# Designing a nanobody against a *Nocardia* Mutator family transposase

Target, possibly a single domain of the transposase: MQNNVAAQINAIIERLAANHPEASSATVAATVEQFRERFSNSAMRDFAPRLVERCAERELSGTPPRHLRRP

Starting nanobody (VHH): QVQLVESGGGLVQAGGSLRLSCAASGYSVDELVIGWFRQAPGKEREGVAAMLSDDDDGLYADSVKGRFTISRDKGKNTVYLQMDSLKPEDTATYYCAAIPIKRRGAGLVQWGQGTQVTVSS

This is the structural model for those sequences.
């Protein structure tokens, strides 16, 4: 059984959720899964867990301020 | 469509250094994950290094950590691989490849034509 990738993904989700209390757990998990799919089946698969974490972190950090200017 | 052009390969003695360049067009390097890969005769292509942004965090294969450094120059839209302390086992054709970071849609994986690196004893 090759569960190492799943364990890595779960650890990434936990770290990101802890560091981004402004984001729901569902949002964090969805963001991580989006990047997992992008990288795990590509030429970048050798770097996938690290790329997934870094890309998801940037996405969560780039979220517009919670208080947005209302149109 | 992104286009990638590698350059900087050559013949070098063990212990020597080379710097590879991967010039991108069609996309800003800030929009891409760019990686370096290599393939020796009779072997599968393997990942060497990858870079997400213009920050200082590169990702490396264990076999090259401490010897190779990936970097980028946004102004030239180019990613570099500095290769130091080269060994004969680093001999391979080196390729760069890119995948868009933020865009949803089919992952556009583009490869350059490759540049030969030969490390002699």

The site was a largely helical surface on which the target's hydrophobic Phe35, Phe39, Met44, Phe47 and Leu51 lay alongside Arg38, Arg50, Arg54 and Arg58. Initially, the binder's CDR1 met the hydrophobic residues, CDR2 reached from target Phe47 to Arg58, and the CDR3 backbone hydrogen-bonded to target Arg38.

All structures and effects on binding described here came from a prediction model, not from laboratory tests. Numbering is sequential along each chain rather than by an antibody scheme. Each design was built on, and compared with, the best so far, called the reference.

## Design 1

V33A + G58A + I99V left predicted binding essentially unchanged, and the reference stood. Shortening Val33 in CDR1 gave up target Met44 and Leu51 but kept Phe39. In CDR3, Val99 preserved the isoleucine's contacts, and Val109 gained target Ser42, perhaps compensating. Position 58 in CDR2 made no lasting contact.

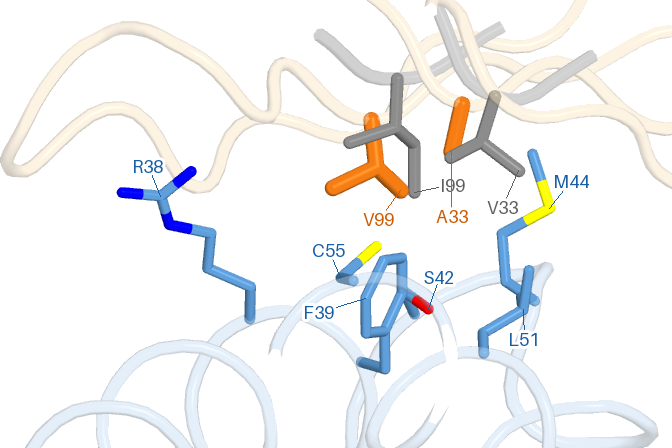
I99V and V33A near target Phe39, Met44 and Leu51, with old side chains gray, new ones orange and target residues blue. In every panel, a dashed line is a polar contact in that particular model; the text goes by what most predictions agree on, which may be fewer bonds.

## Design 2

With G58A + K102R + R103L, the modelled interface improved, making this the reference. In CDR3, Leu103 kept the arginine's backbone hydrogen bond to target Arg38 and added packing against Gln34, Phe35 and Glu59. A neutral, hydrophobic residue plausibly suited this aromatic spot beside a positive charge. The Arg102 backbone also bonded to target Arg38, while Ala58 grazed target Arg50. The pose shifted, however, and Val33 lost its contacts, so no single change could be credited.

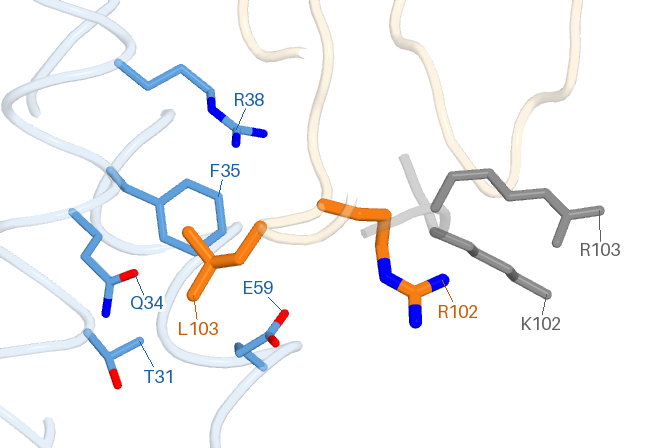
R103L and K102R near target Gln34, Phe35, Arg38 and Glu59, with the old binder laid onto the new pose.

## Design 3

I34V + D55N + L108D weakened predicted binding and was discarded. None of these positions, one in each CDR, had held a steady contact, and only Val34 now brushed target Met44. Elsewhere, Phe37 left target Phe47 and Ile101 left target Cys55. The cause may have been indirect, as the changed residues' contacts explained little.

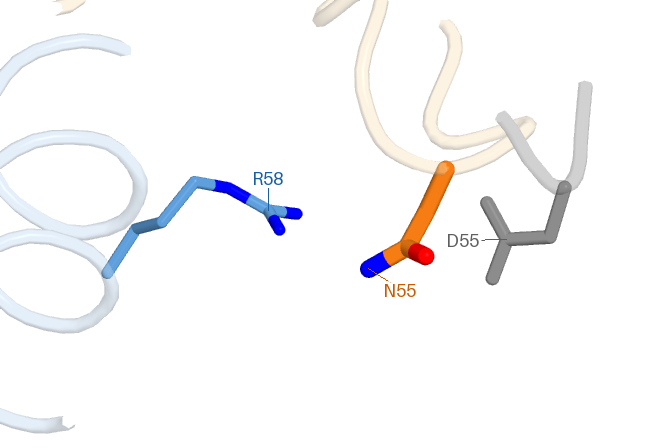
D55N beside target Arg58.

## Design 4

D30S + L52H + D54P + R102Y was less likely to bind, by the model, and was dropped. Ser30 in CDR1 lost a faint contact with target Arg58, which Pro54 in CDR2 now met. His52 still lay against target Arg54, and Tyr102 kept the backbone bond to target Arg38. The pose shifted, and removing acidic residues near a basic surface may have contributed to the decline.

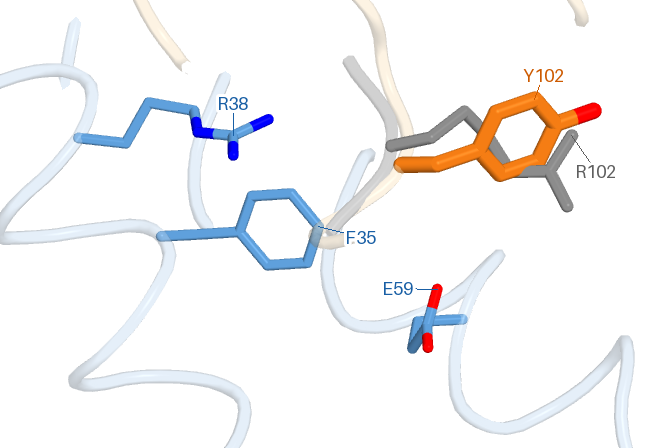
R102Y near target Phe35, Arg38 and Glu59.

## Design 5

L52A + I101L + G107S lowered predicted affinity and was not kept. The model could not place this binder reliably, so its contacts could not be interpreted. In the reference, Leu52 had rested against target Arg54, Ile101 in CDR3 against target Cys55 and Arg58, and Gly107 lightly against target Arg38.

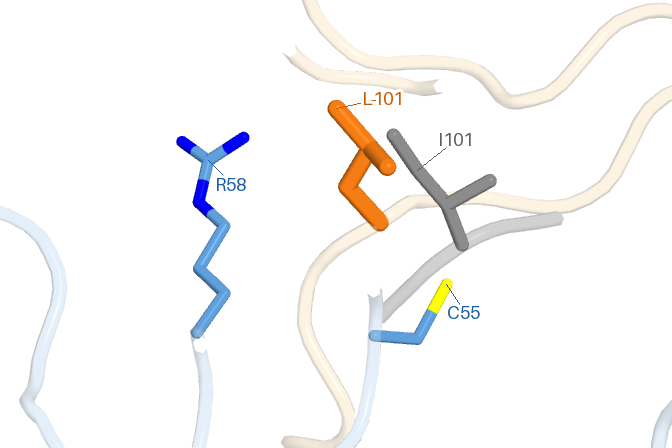
I101L beside target Cys55 and Arg58.

## Design 6

The modelled interaction got weaker with L52F + S53R + D57E + I99T, leaving the reference in place. In CDR2, Phe52 extended to target Cys55 and Arg58, and Glu57 preserved the salt bridge to target Arg54, but Arg53 brought positive charge close to target Arg58. Thr99 traded target Met44 and Leu51 for a hydrogen bond to Arg38. Repulsion and lost hydrophobic packing were both plausible causes.

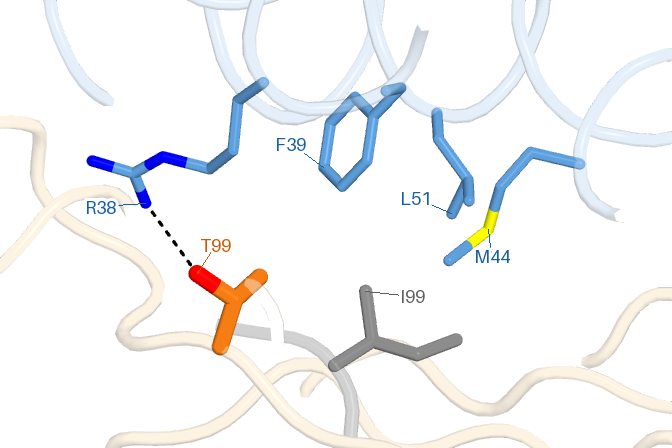
I99T among target Arg38, Phe39, Met44 and Leu51.

## Design 7

L52I + I101A + R104S + V109L raised predicted affinity and became the reference. Ile52 added target Leu51 and Cys55 to the leucine's contact with Arg54, while the smaller Ala101 only skimmed target Phe35, Cys55 and Arg58. In CDR3, Leu109 reached target Asn41 and Met44, where valine had made no steady contact. Ser104 remained free but removed a positive charge. Val33 also regained target Phe39 and Leu51, so better hydrophobic coverage was a likely shared explanation.

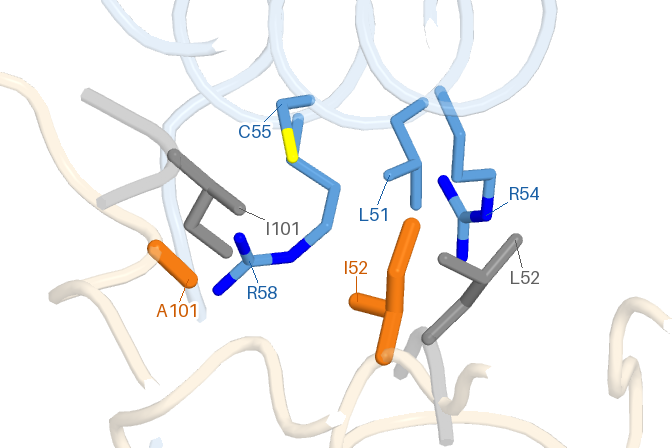
L52I and I101A near target Leu51, Arg54, Cys55 and Arg58, with the old binder laid onto the new pose.

## Design 8

D56G + P100G + A106S made no appreciable difference to the modelled interface and was not adopted. Position 56 in CDR2 stayed clear of the target. In CDR3, Ser106 grazed target Arg38 as alanine had, and Gly100 retained the proline's hydrogen bond to it, a backbone interaction that needed no side chain.

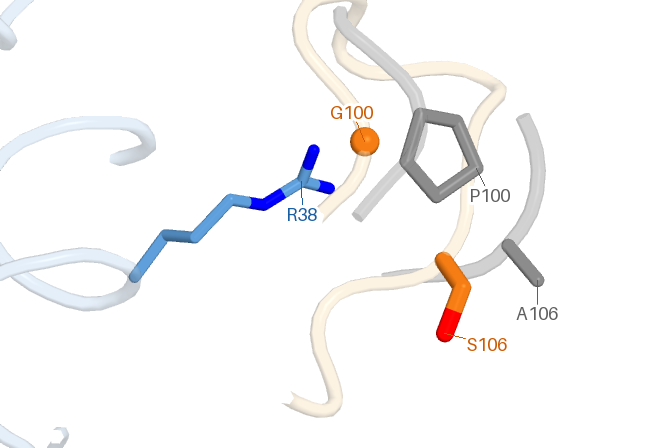
P100G and A106S beside target Arg38.

## Design 9

Predicted binding was weaker for D54W + I99Y + G107Q, which was set aside. Trp54 spread over target Arg54, Cys55 and Arg58 but forfeited the aspartate's salt bridges to both arginines. Tyr99 added target Ser42, Met44 and a hydrogen bond to the Ala43 backbone, while Gln107 lost touch with target Arg38. Extra aromatic surface apparently did not replace charge pairing.

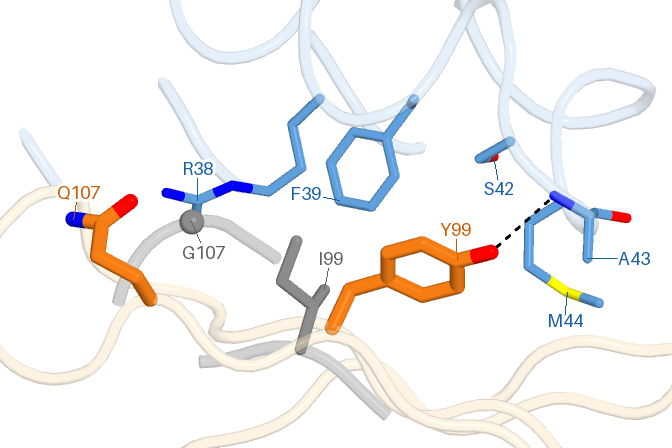
I99Y and G107Q near target Arg38, Phe39, Ser42, Ala43 and Met44.

## Design 10

With I99L + G105F + L109M, all in CDR3, the modelled interface deteriorated and the reference stayed. Leu99 exchanged target Arg38 for Met44, and Met109 exchanged target Asn41 for Ala43. Phe105 kept the glycine's backbone bond to target Arg38 without adding packing. These modest rearrangements did not clearly explain the result.

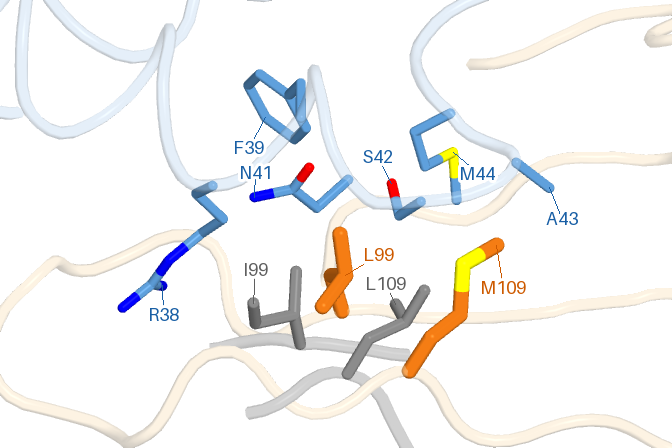
I99L and L109M near target Arg38, Phe39, Asn41, Ala43 and Met44.

## Design 11

D54A + I99V + L103P was far less likely to bind, by the model, and was discarded. Ala54 lost the salt bridges to target Arg54 and Arg58, and Val99 kept only target Phe39. Pro103, which has no amide hydrogen to donate, lost both packing and the backbone bond with target Glu59, although it bonded to Arg38. Because I99V had been tolerated in design 1, the other changes were likelier causes.

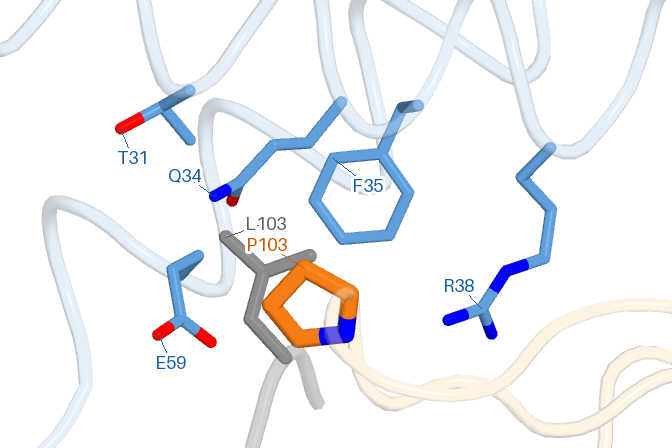
L103P among target Gln34, Phe35, Arg38 and Glu59.

## Design 12

Predicted affinity was much lower with S53N + D54N + I99F, so the reference held. Asn54, similar to aspartate in shape but uncharged, made no steady contact, again suggesting that the charge mattered. Asn53 merely brushed target Arg58. Phe99 added target Met44, but Val33 lost target Phe39 and Leu51, possibly displaced by the ring.

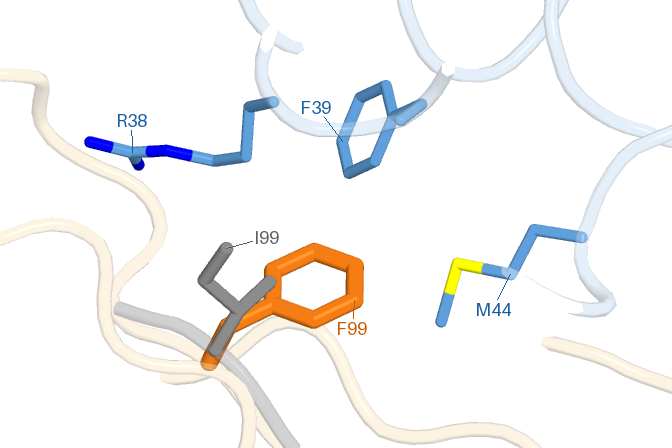
I99F beside target Arg38, Phe39 and Met44.

## Design 13

L103Y + G105L + A106V + L109S made the modelled interaction much weaker and was dropped. Tyr103 traded packing with target Glu59 for Arg38, Leu105 lost the backbone bond to target Arg38, and Val106 still only grazed that residue. Ser109 gave up target Asn41 and Met44. CDR3 may have been crowded near the arginine while losing hydrophobic support farther along.

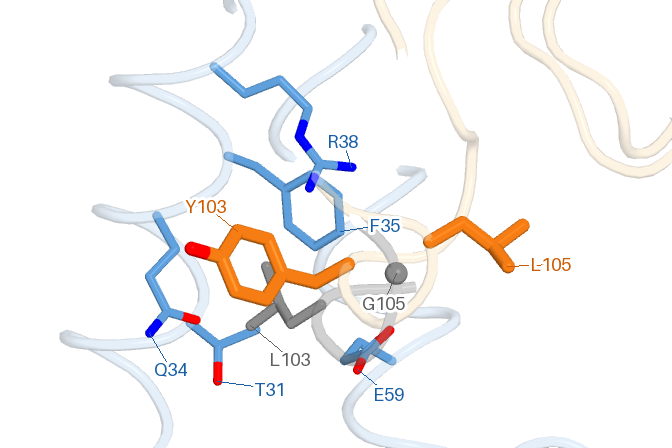
L103Y and G105L near target Gln34, Phe35, Arg38 and Glu59.

## Design 14

D30S + I52V + L103V + G107A gave weaker predicted binding and was not carried forward. Val52 no longer reached target Leu51, and Val33 lost target Phe39. Val103 kept the leucine's partners, while positions 30 and 107 remained peripheral. The shorter valines probably filled their sites less completely.

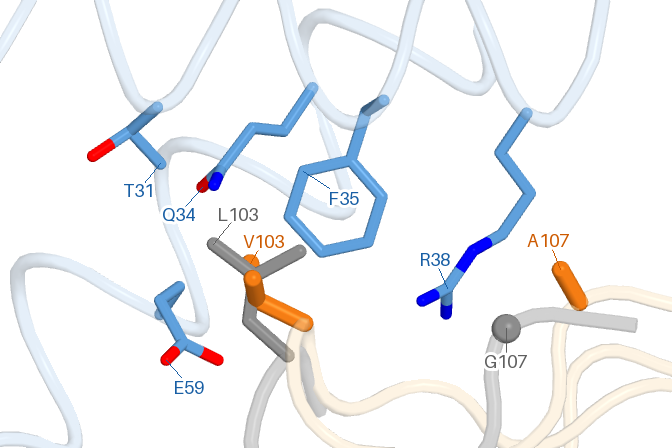
L103V and G107A near target Gln34, Phe35, Arg38 and Glu59.

## Design 15

The modelled interface deteriorated sharply with L59N + L103V + G105D + L109F, and the reference remained. In CDR2, Asn59 lost target Leu51 and put a polar amide against Phe47, plausibly a poor substitute for leucine. Val103 again kept its partners, and Phe109 moved from target Asn41 toward Ser42 and Ala43. Asp105 retained the backbone bond to target Arg38 but formed no salt bridge.

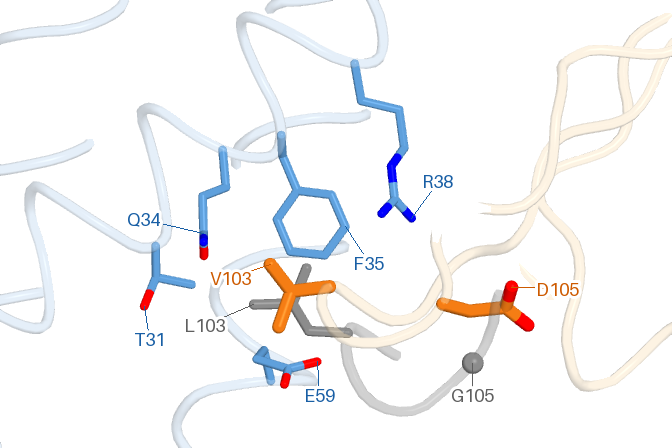
L103V and G105D near target Gln34, Phe35, Arg38 and Glu59.

## Design 16

D30S + S53V + P100G strengthened predicted binding and became the reference. Ser30 lost a slight contact with target Arg66, Val53 made no steady contact, and Gly100 kept the backbone bond to target Arg38. Any benefit therefore seemed indirect: Asp55 gained a salt bridge to target Arg58, and Val33 reached target Met44. Framework contacts of Glu44 and Arg45 disappeared, as they had in several weaker designs, so their loss was evidently not decisive.

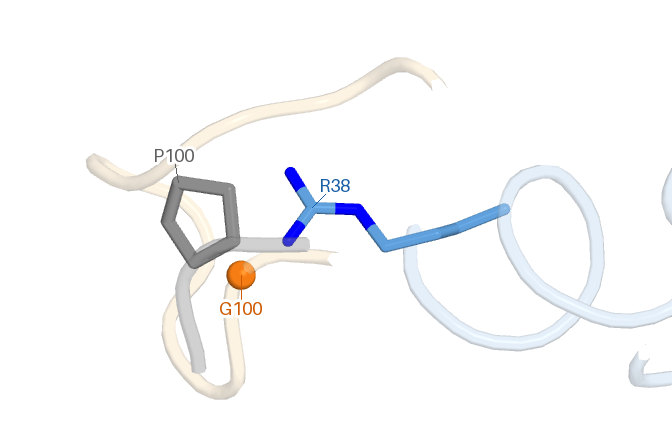
P100G beside target Arg38.

## Design 17

For I52Y + L59Y + A101L, predicted affinity was far lower, and the reference was retained. Both tyrosines lost target Leu51, and Tyr52 also lost Cys55 and Arg58. Leu101 made only the same glancing contacts as alanine. The rings probably fitted this patch less closely than branched aliphatic side chains.

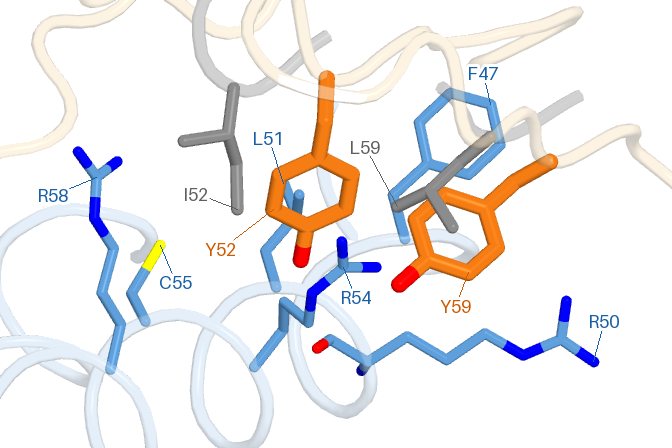
I52Y and L59Y near target Phe47, Arg50, Leu51, Arg54, Cys55 and Arg58.

## Design 18

G35R + I99V + L103R + G107T was much less likely to bind, by the model, and was discarded. In CDR1, Arg35 lay against target Phe39 and Met44, where glycine had only brushed Met44, and both Val33 and Leu109 lost that methionine. Arg103 added hydrogen bonds to target Thr31 and Gln34, Val99 added target Phe39, and Thr107 stayed peripheral. Placing positive charge against hydrophobic residues on a basic surface probably outweighed the added contacts.

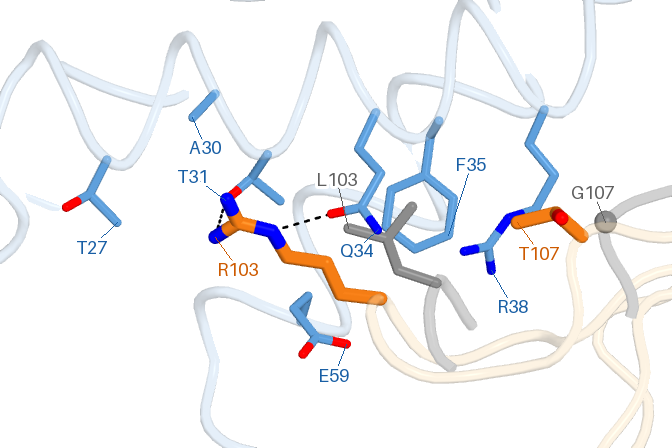
L103R and G107T near target Thr31, Gln34, Phe35, Arg38 and Glu59.

## What the predictions favored

Design 16 was the best overall, combining the changes of designs 2, 7 and 16. It was far more likely to bind than the start, by the model, although its predicted interface was only moderately confident.

Final sequence: QVQLVESGGGLVQAGGSLRLSCAASGYSVSELVIGWFRQAPGKEREGVAAMIVDDDDALYADSVKGRFTISRDKGKNTVYLQMDSLKPEDTATYYCAAIGARLSGAGLLQWGQGTQVTVSS

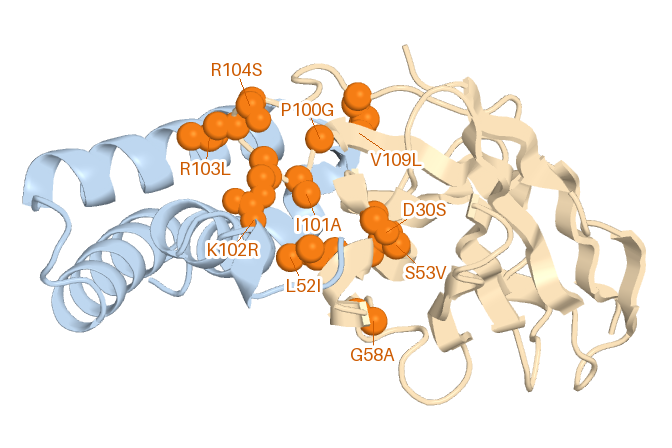
The final complex, with the target pale blue, the binder pale orange and side chains differing from the start as orange spheres.

Because changes always came in groups, the preferences at individual positions remained inferences. The predictions favored medium-sized aliphatic side chains over the target's hydrophobic surface: Val33 against target Phe39, Met44 and Leu51, Ile52 against Leu51 and Cys55, Leu59 against Phe47 and Leu51, Leu103 against Phe35, and Leu109 against Met44. Framework Phe37 and Trp111 supported this layer at target Ala43.

They also favored aspartates at binder positions 54, 55 and 57, facing target Arg54 and Arg58. Target Arg38 was best met by the CDR3 backbone at positions 100, 102 and 103, with isoleucine at 99 and small residues at 100, 101 and 105.

Designs fared worse in the model when they removed the charge at 54, placed arginine at 35 or 53, replaced Leu103, put polar residues at 59 or 109, or introduced aromatic rings at 52, 59 or 99, even where those rings added contacts.